# Designing a minibinder for a tick peptidoglycan recognition protein

The target was a peptidoglycan recognition protein from Ixodidae.

Target sequence: MKDPRARYVFIHHTTGPQCRDRASCSRSIRGHQNYHMDHNGWADIGYSFLVGGDGRVYEGRGWGRVGAHTKGYNSNGIAISFVGDFTTATPSNSMLNAAKNLIACGVKMVC

Starting binder: MKNKNLLKFFARLFKLLEKGEVQDPFVIPDIGDDDEGGYVLVLRFKDAPLEDMSKEERKLSEKLYKELEKELKKEE

Co-folded model of the target and the binder:
Amino acid sequence: MKDPRARYVFIHHTTGPQCRDRASCSRSIRGHQNYHMDHNGWADIGYSFLVGGDGRVYEGRGWGRVGAHTKGYNSNGIAISFVGDFTTATPSNSMLNAAKNLIACGVKMVC
Amino acid sequence: MKNKNLLKFFARLFKLLEKGEVQDPFVIPDIGDDDEGGYVLVLRFKDAPLEDMSKEERKLSEKLYKELEKELKKEE
């Protein structure tokens, strides 16, 4: 098995509305997944992981699959996308800590 | 185009992470995404080489990094 450690982490946001609980975040993330697959022709949602406004981490392509998130850099690391439009707001501390914990977990390869 | 709130988000996230396992924050434009005109924060794991970015992308990243640096100082 190849070493799964990424060299870089890429931080994105999905745009669109934030979500507030598991049900709404799951629906929003499925919507983004459908758009990526149907409009962009991709095999799955492009991000490795997503952080919802409920403070949960949702798995996109995960640690083991090459993403479709950052042109020229998809194989160089993983992408974490925050669900929402953060040009007009800042993610909550719960969302920021979820991303921190995910990144720390990935470095130690114990997720 | 100016995404100052996005840079504030990136600065807050990096400040939360800076004493951990990542370093050398970079910001690049999010080109080719559905939602054009955004930025991407790039964080390097401490043992990762810097040689993965093109010279053109690094130069643009350095310009955007100066804007990020302003927001990082605000988080001190």

Every structure and binding outcome here was predicted by computation, and none was measured.

## The first helix and the paired strand

We begin with Leu6Phe + Leu13Ile, for which predicted binding was weaker than for the starting design. In the binder's first helix, Leu6 had rested against target His13 and Phe86, with a backbone hydrogen bond to the latter. The bulkier Phe6 only grazed target Thr87. Ile13 kept leucine's partners, so position 6 seemed the likelier cause.

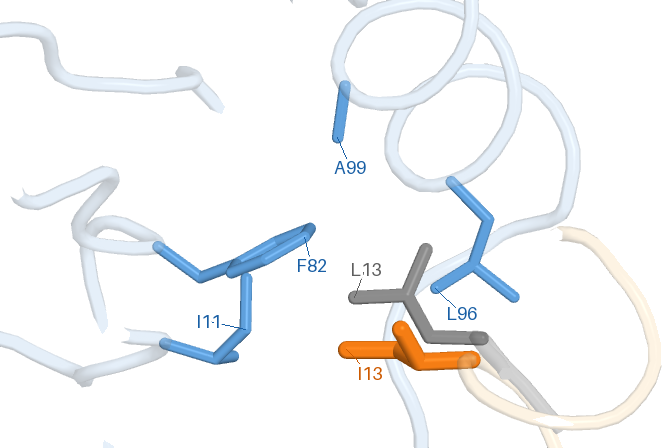
Leu13Ile near target Ile11, Phe82 and Leu96, with the old side chain gray, the new one orange and target residues blue. Each close-up shows one of several predicted models, with close polar atoms joined by dashes; the text follows the consensus of the predictions, so the two can differ.

Arg12Asn + Leu13Pro scored far below the start. Arg12 had touched target Thr90, and Leu13 had filled a hydrophobic patch at target Ile11, Phe82 and Leu96. The variant could not be placed reliably. Proline lacks a backbone amide hydrogen, so it plausibly disrupted the helix.

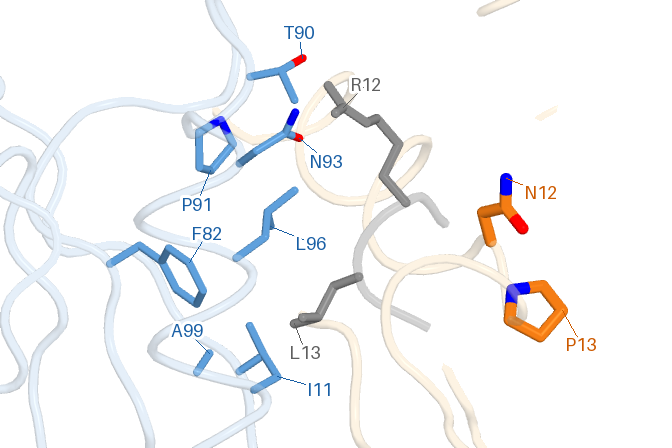
Arg12Asn + Leu13Pro overlaid on the earlier pose, near target Ile11, Phe82, Thr90 and Leu96.

Val40Ile + Leu43Met was predicted to be advantageous and became the working design. In the binder's second strand, Ile40 kept target Phe10 and His12 and also reached Thr70. Met43 preserved the backbone pairing with target Val9 while extending to Ile11. Longer nonpolar side chains may have filled this seam better. Elsewhere, binder Glu21 gained a salt bridge to target Lys100.

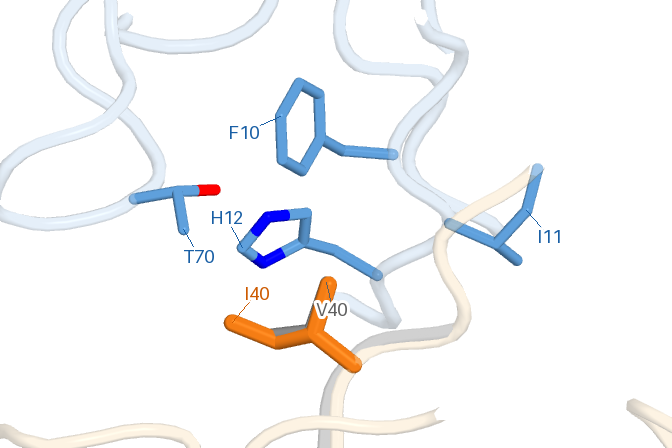
Val40Ile beside target Phe10, His12 and Thr70.

## The loops around the strands

With Asp47Asn + Leu60Gln, predicted binding was stronger, and both mutations were carried forward. Asp47 had lacked a stable partner, whereas Asn47 lay against target Val107 and hydrogen-bonded to its backbone. An amide can donate such a bond, as a carboxylate cannot. Position 60, in the second helix, stayed off the interface, making Asn47 the likelier contributor.

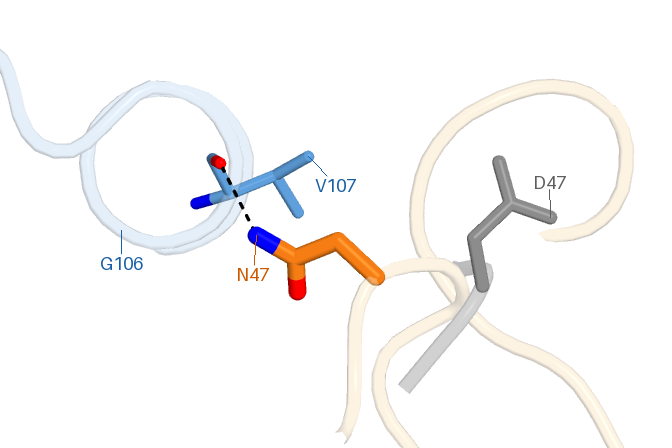
Asp47Asn beside target Gly106 and Val107.

Glu21Phe + Gly38Asp was predicted to be tolerated, scoring about level with the working design, and was not kept. Phe21 still touched target Ala104 and Val107 but gave up the salt bridge to Lys100. In another loop, Asp38 gained a hydrogen bond to target His13. Gain and loss may have cancelled.

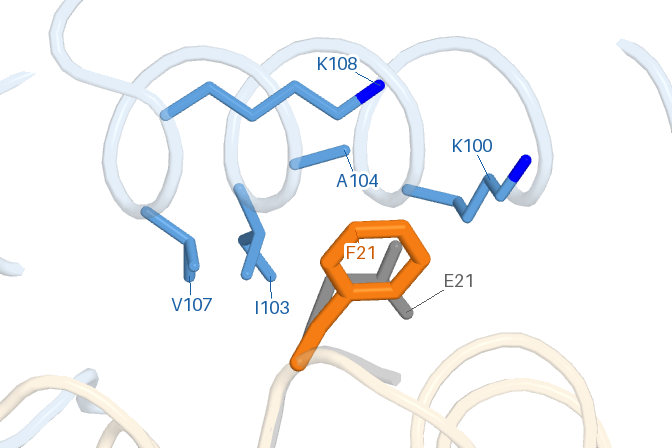
Glu21Phe near target Lys100, Ala104 and Val107.

Leu6Arg + Phe45Tyr was expected to be a much weaker binder. Arg6 hydrogen-bonded to target His13 but left Phe86 and Thr87, and binder Asn5 lost its hold on that threonine too. Tyr45 bonded to the backbone of target Ile103 while losing Tyr8. The new polar bonds apparently could not replace the lost packing.

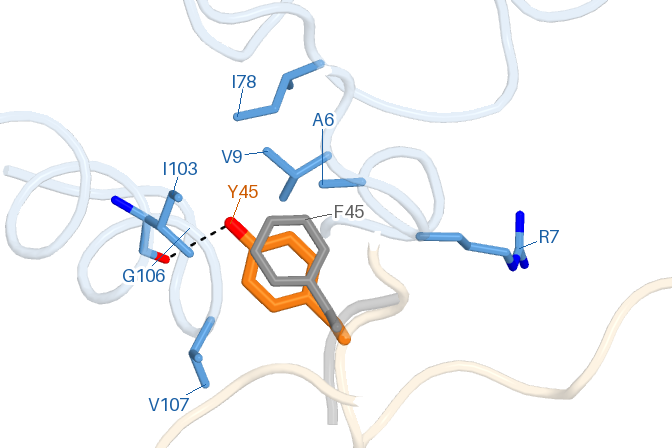
Phe45Tyr among target Arg7, Val9, Ile103 and Val107.

Next came Phe10Tyr + Glu21Phe, which scored below the working design. From the first helix, Tyr10 added a hydrogen bond to the backbone of target Ile11, while Phe21 again lost the bridge to target Lys100. Either that loss or the cost of burying a hydroxyl could have been responsible.

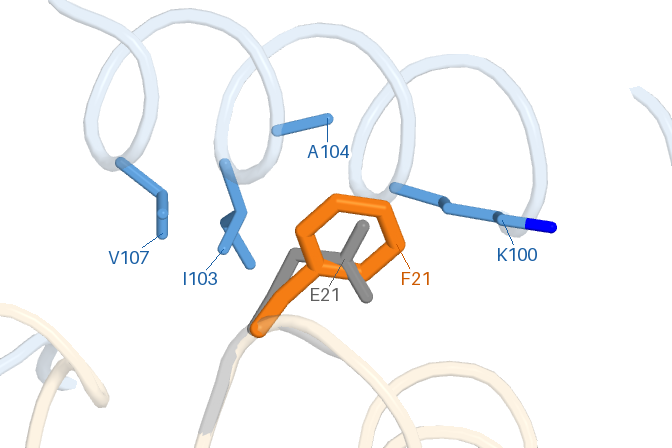
Glu21Phe facing target Lys100, Ile103, Ala104 and Val107.

Ile40Thr + Glu51Asp was predicted to be severely damaging. Thr40 still met target Phe10 and His12, but offered those rings a smaller, more polar surface than isoleucine had. In the loop, Asp51 lost only a faint contact with target Arg7, which pointed toward the strand mutation.

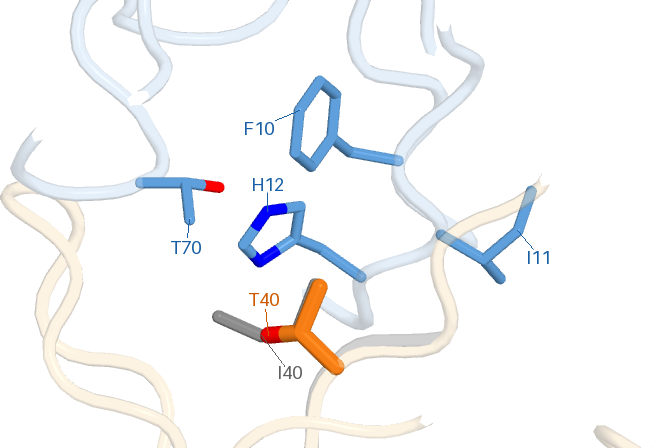
Ile40Thr against target Phe10 and His12.

## The helix face and its neighbors

Predicted binding was weaker for Leu6Ala + Tyr39Asp. The short Ala6 no longer reached target Phe86 and only brushed Thr87, while binder Asn5 lost its hydrogen bond. On the strand, Asp39 gave up tyrosine's glancing contact with target Ile11. Both mutations removed nonpolar surface, perhaps loosening this end of the interface.

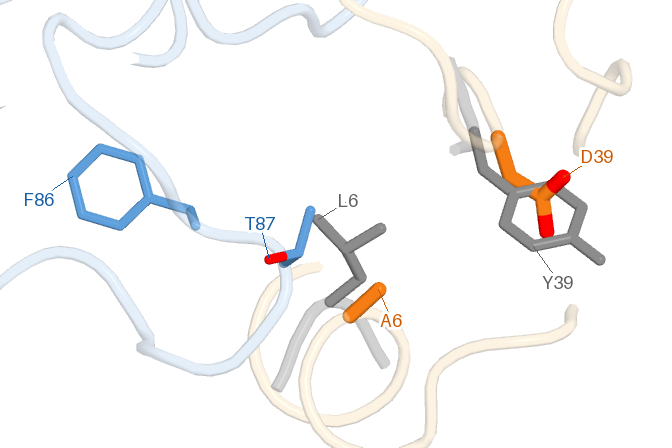
Leu6Ala + Tyr39Asp with target Phe86 and Thr87.

The Asn5Lys + Phe26Leu variant scored below the working design. Lys5 stayed alongside target Thr87, Thr88 and Ala89 but lacked asparagine's hydrogen bond to the Thr87 backbone, suggesting that a short amide suited this loop. In the first strand, Leu26 also lost a marginal contact with target Tyr8.

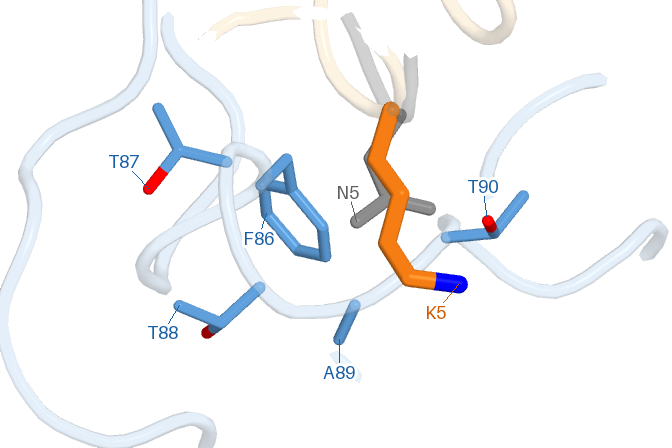
Asn5Lys along target Thr87, Thr88 and Ala89.

For Leu16Trp + Val42Glu, predicted binding was far weaker. The large Trp16 retained target Leu96 but exchanged Lys100 for Asn93. Glu42 kept valine's neighbors, target Tyr8 and Phe10, placing a charge against aromatic rings where it was probably poorly solvated.

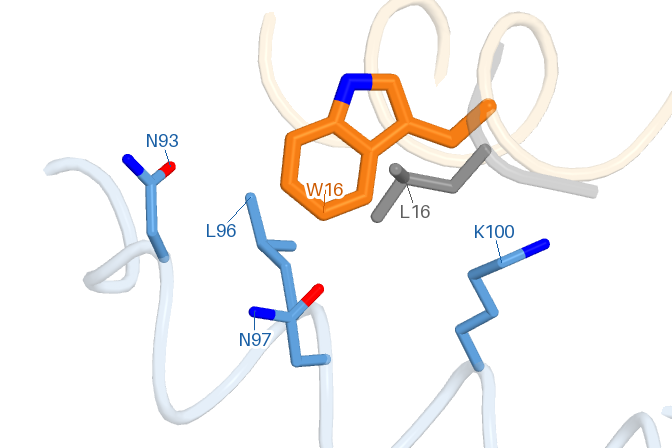
Leu16Trp near target Asn93, Leu96 and Lys100.

Leu16Phe + Phe45Tyr was expected to be a weaker binder. Phe16 kept leucine's partners and added target Asn97. Tyr45 again traded target Tyr8 for Gly106 and a bond to the Ile103 backbone. The binder's amino-terminal end also lost contacts with target Thr87 and Thr88, but nothing singled out either mutation.

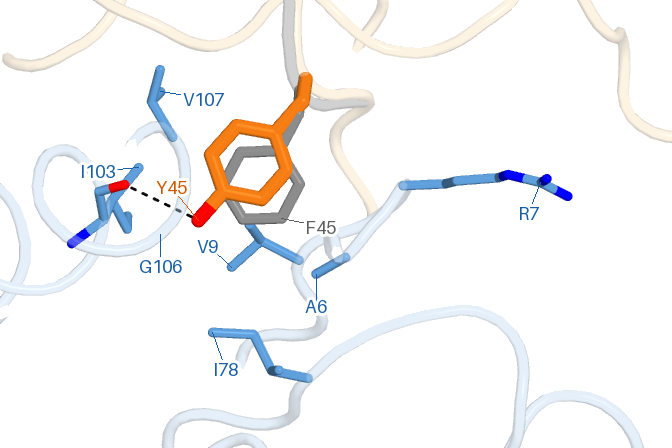
Phe45Tyr near target Val9, Ile103 and Gly106.

Phe9Met + Phe45Trp scored far below the working design. Phe9 had spanned target Ile11, Phe82, Phe86, Pro91 and Leu96, and the slimmer methionine let go of Ile11 and Leu96. Trp45 reached additional target residues, including Trp63 and Ile78, and formed new hydrogen bonds. Its extra bulk may have strained the fit, or simply failed to offset the missing ring at position 9.

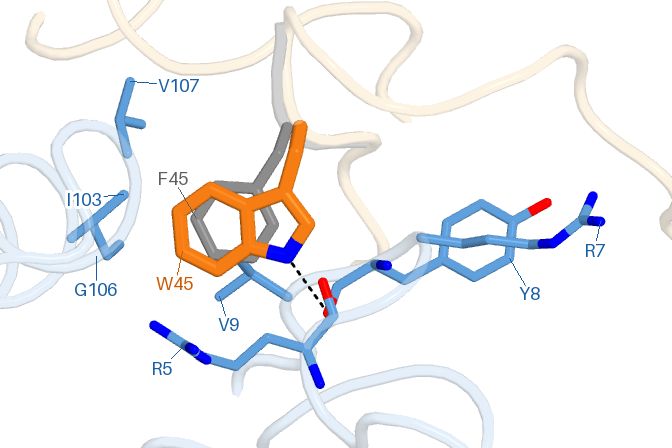
Phe45Trp among target Arg5, Tyr8, Val9 and Ile103.

Leu6Ile + Phe9His was predicted to be highly damaging. The more polar His9 left most of the hydrophobic pocket and hydrogen-bonded to the backbone of target Ala89. Ile6 touched target His13 in place of Phe86 and Thr87. Together they appeared to unseat the helix.

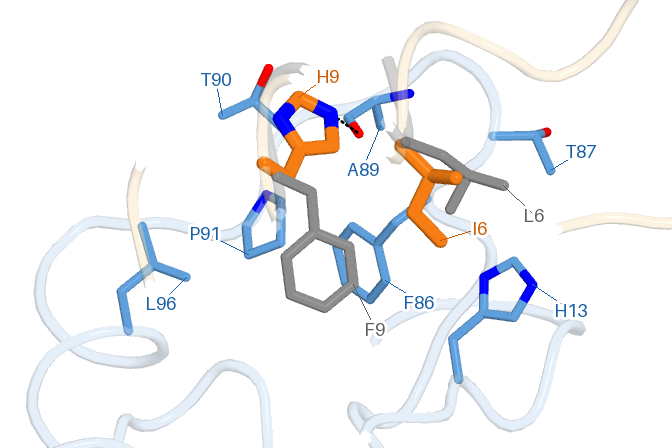
Leu6Ile + Phe9His near target His13, Phe86, Ala89 and Pro91.

With Leu13Met + Ala48Asp, predicted binding was weaker. Met13 held target Ile11 and Phe82 but shifted from Leu96 toward Ala99 and Lys100. Asp48 touched target Arg7, as alanine had, without forming a salt bridge, and neighboring binder Asn47 lost its hydrogen bond. Either disturbance might have mattered.

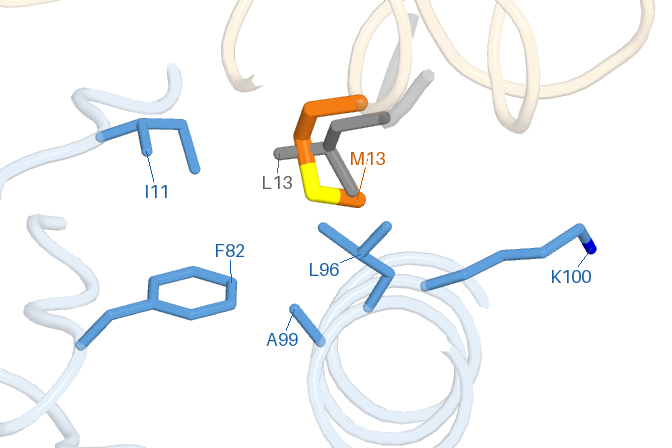
Leu13Met among target Ile11, Phe82, Leu96 and Ala99.

## The strand's flanking loops and the hydrophobic pocket

Phe45Leu + Glu51Asp scored above the working design and replaced it. Leu45 kept the contacts from target Ala6 through Val9, including the backbone bond to Arg7, while releasing Ile103 and Val107. Asp51 had no lasting partner, but binder Leu50 now met target Arg7. A smaller residue at 45 may have let the loop settle, although neither mutation was tested alone.

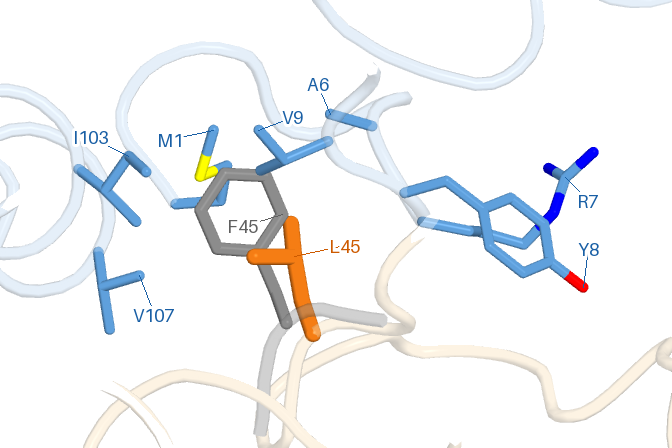
Phe45Leu beside target Ala6, Arg7, Tyr8 and Val9.

Glu18Lys + Gly38Asp was expected to be a much weaker binder than this new working design. Position 18, on the first helix, reversed charge without engaging the target. Asp38 again bonded to target His13, while binder Asn3 and Asn5 lost contacts along target Thr87 to Ala89. Since Asp38 had been tolerated in an earlier pair, the contacts did not fully explain the drop.

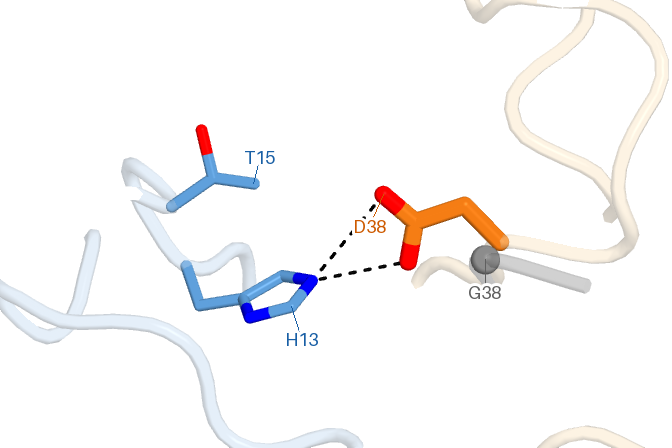
Gly38Asp near target His13 and Thr15.

Predicted binding for Phe9Lys + Met53Phe was far weaker. Lys9 withdrew from the pocket and touched only target Thr90 and Pro91, as might be expected of a charge avoiding burial. In the loop, Phe53 added target Phe10 and Tyr73 to methionine's contact with Tyr8, apparently without compensating.

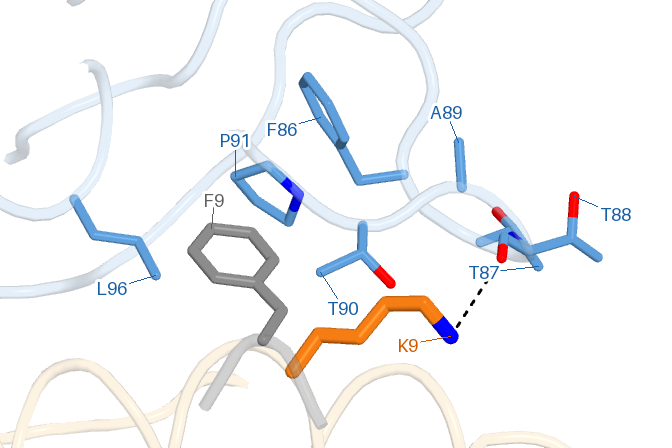
Phe9Lys near target Phe86, Thr90, Pro91 and Leu96.

Gly38Asp + Leu45Phe scored far below the working design. The restored Phe45 regained target Ile103 and Val107, and Asp38 bonded to target His13, but binder Asn3 and Asn5 lost contacts with target Thr87 and Thr88. This fitted a preference for leucine at 45, though the effect could not be separated from that of Asp38.

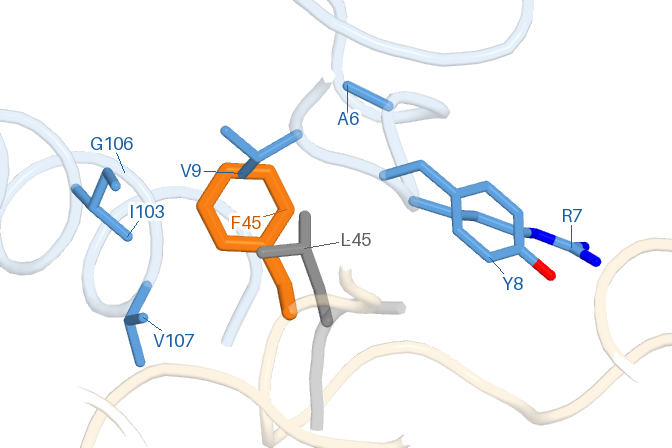
Leu45Phe among target Arg7, Val9, Ile103 and Val107.

## The whole interface

The best design carried Val40Ile + Leu43Met + Phe45Leu + Asp47Asn + Glu51Asp + Leu60Gln, and its predicted binding was far stronger than that of the start.

Final binder: MKNKNLLKFFARLFKLLEKGEVQDPFVIPDIGDDDEGGYILVMRLKNAPLDDMSKEERKQSEKLYKELEKELKKEE

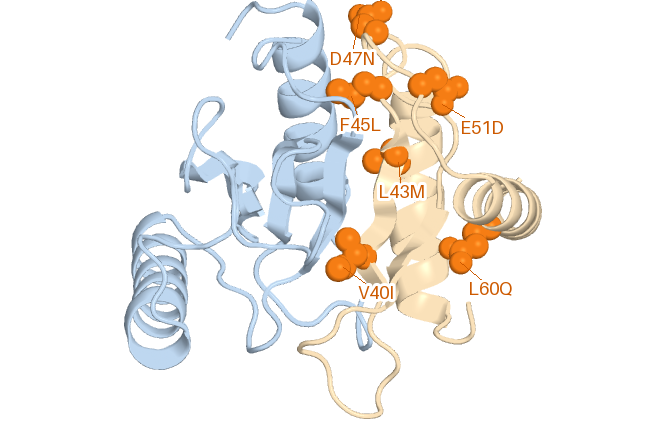
The final complex, with the target pale blue, the binder pale orange and the mutated side chains as orange spheres.

So what did this target want? The predictions favored a hydrophobic helix face, with binder Phe9 and Leu13 against target Ile11, Phe82 and Leu96, flanked by binder Leu6 and Leu16. At its edges, the best design kept Asn5 bonded to the backbone of target Thr87 and Glu21 paired with target Lys100.

They also favored a strand paired with target Val9 and Ile11, bearing nonpolar side chains at binder positions 40 to 43. In the following loop, the preferred variants had a medium-sized leucine at 45 and an amide at 47, near target Val107.

Because mutations came in pairs, the cautions remain inferences. The predictions argued against proline in the helix, polar or charged residues at binder positions 9, 40 and 42, replacing Leu6, and larger aromatic rings at 16 and 45. A new hydrogen bond repeatedly failed to rescue a variant that had given up hydrophobic packing.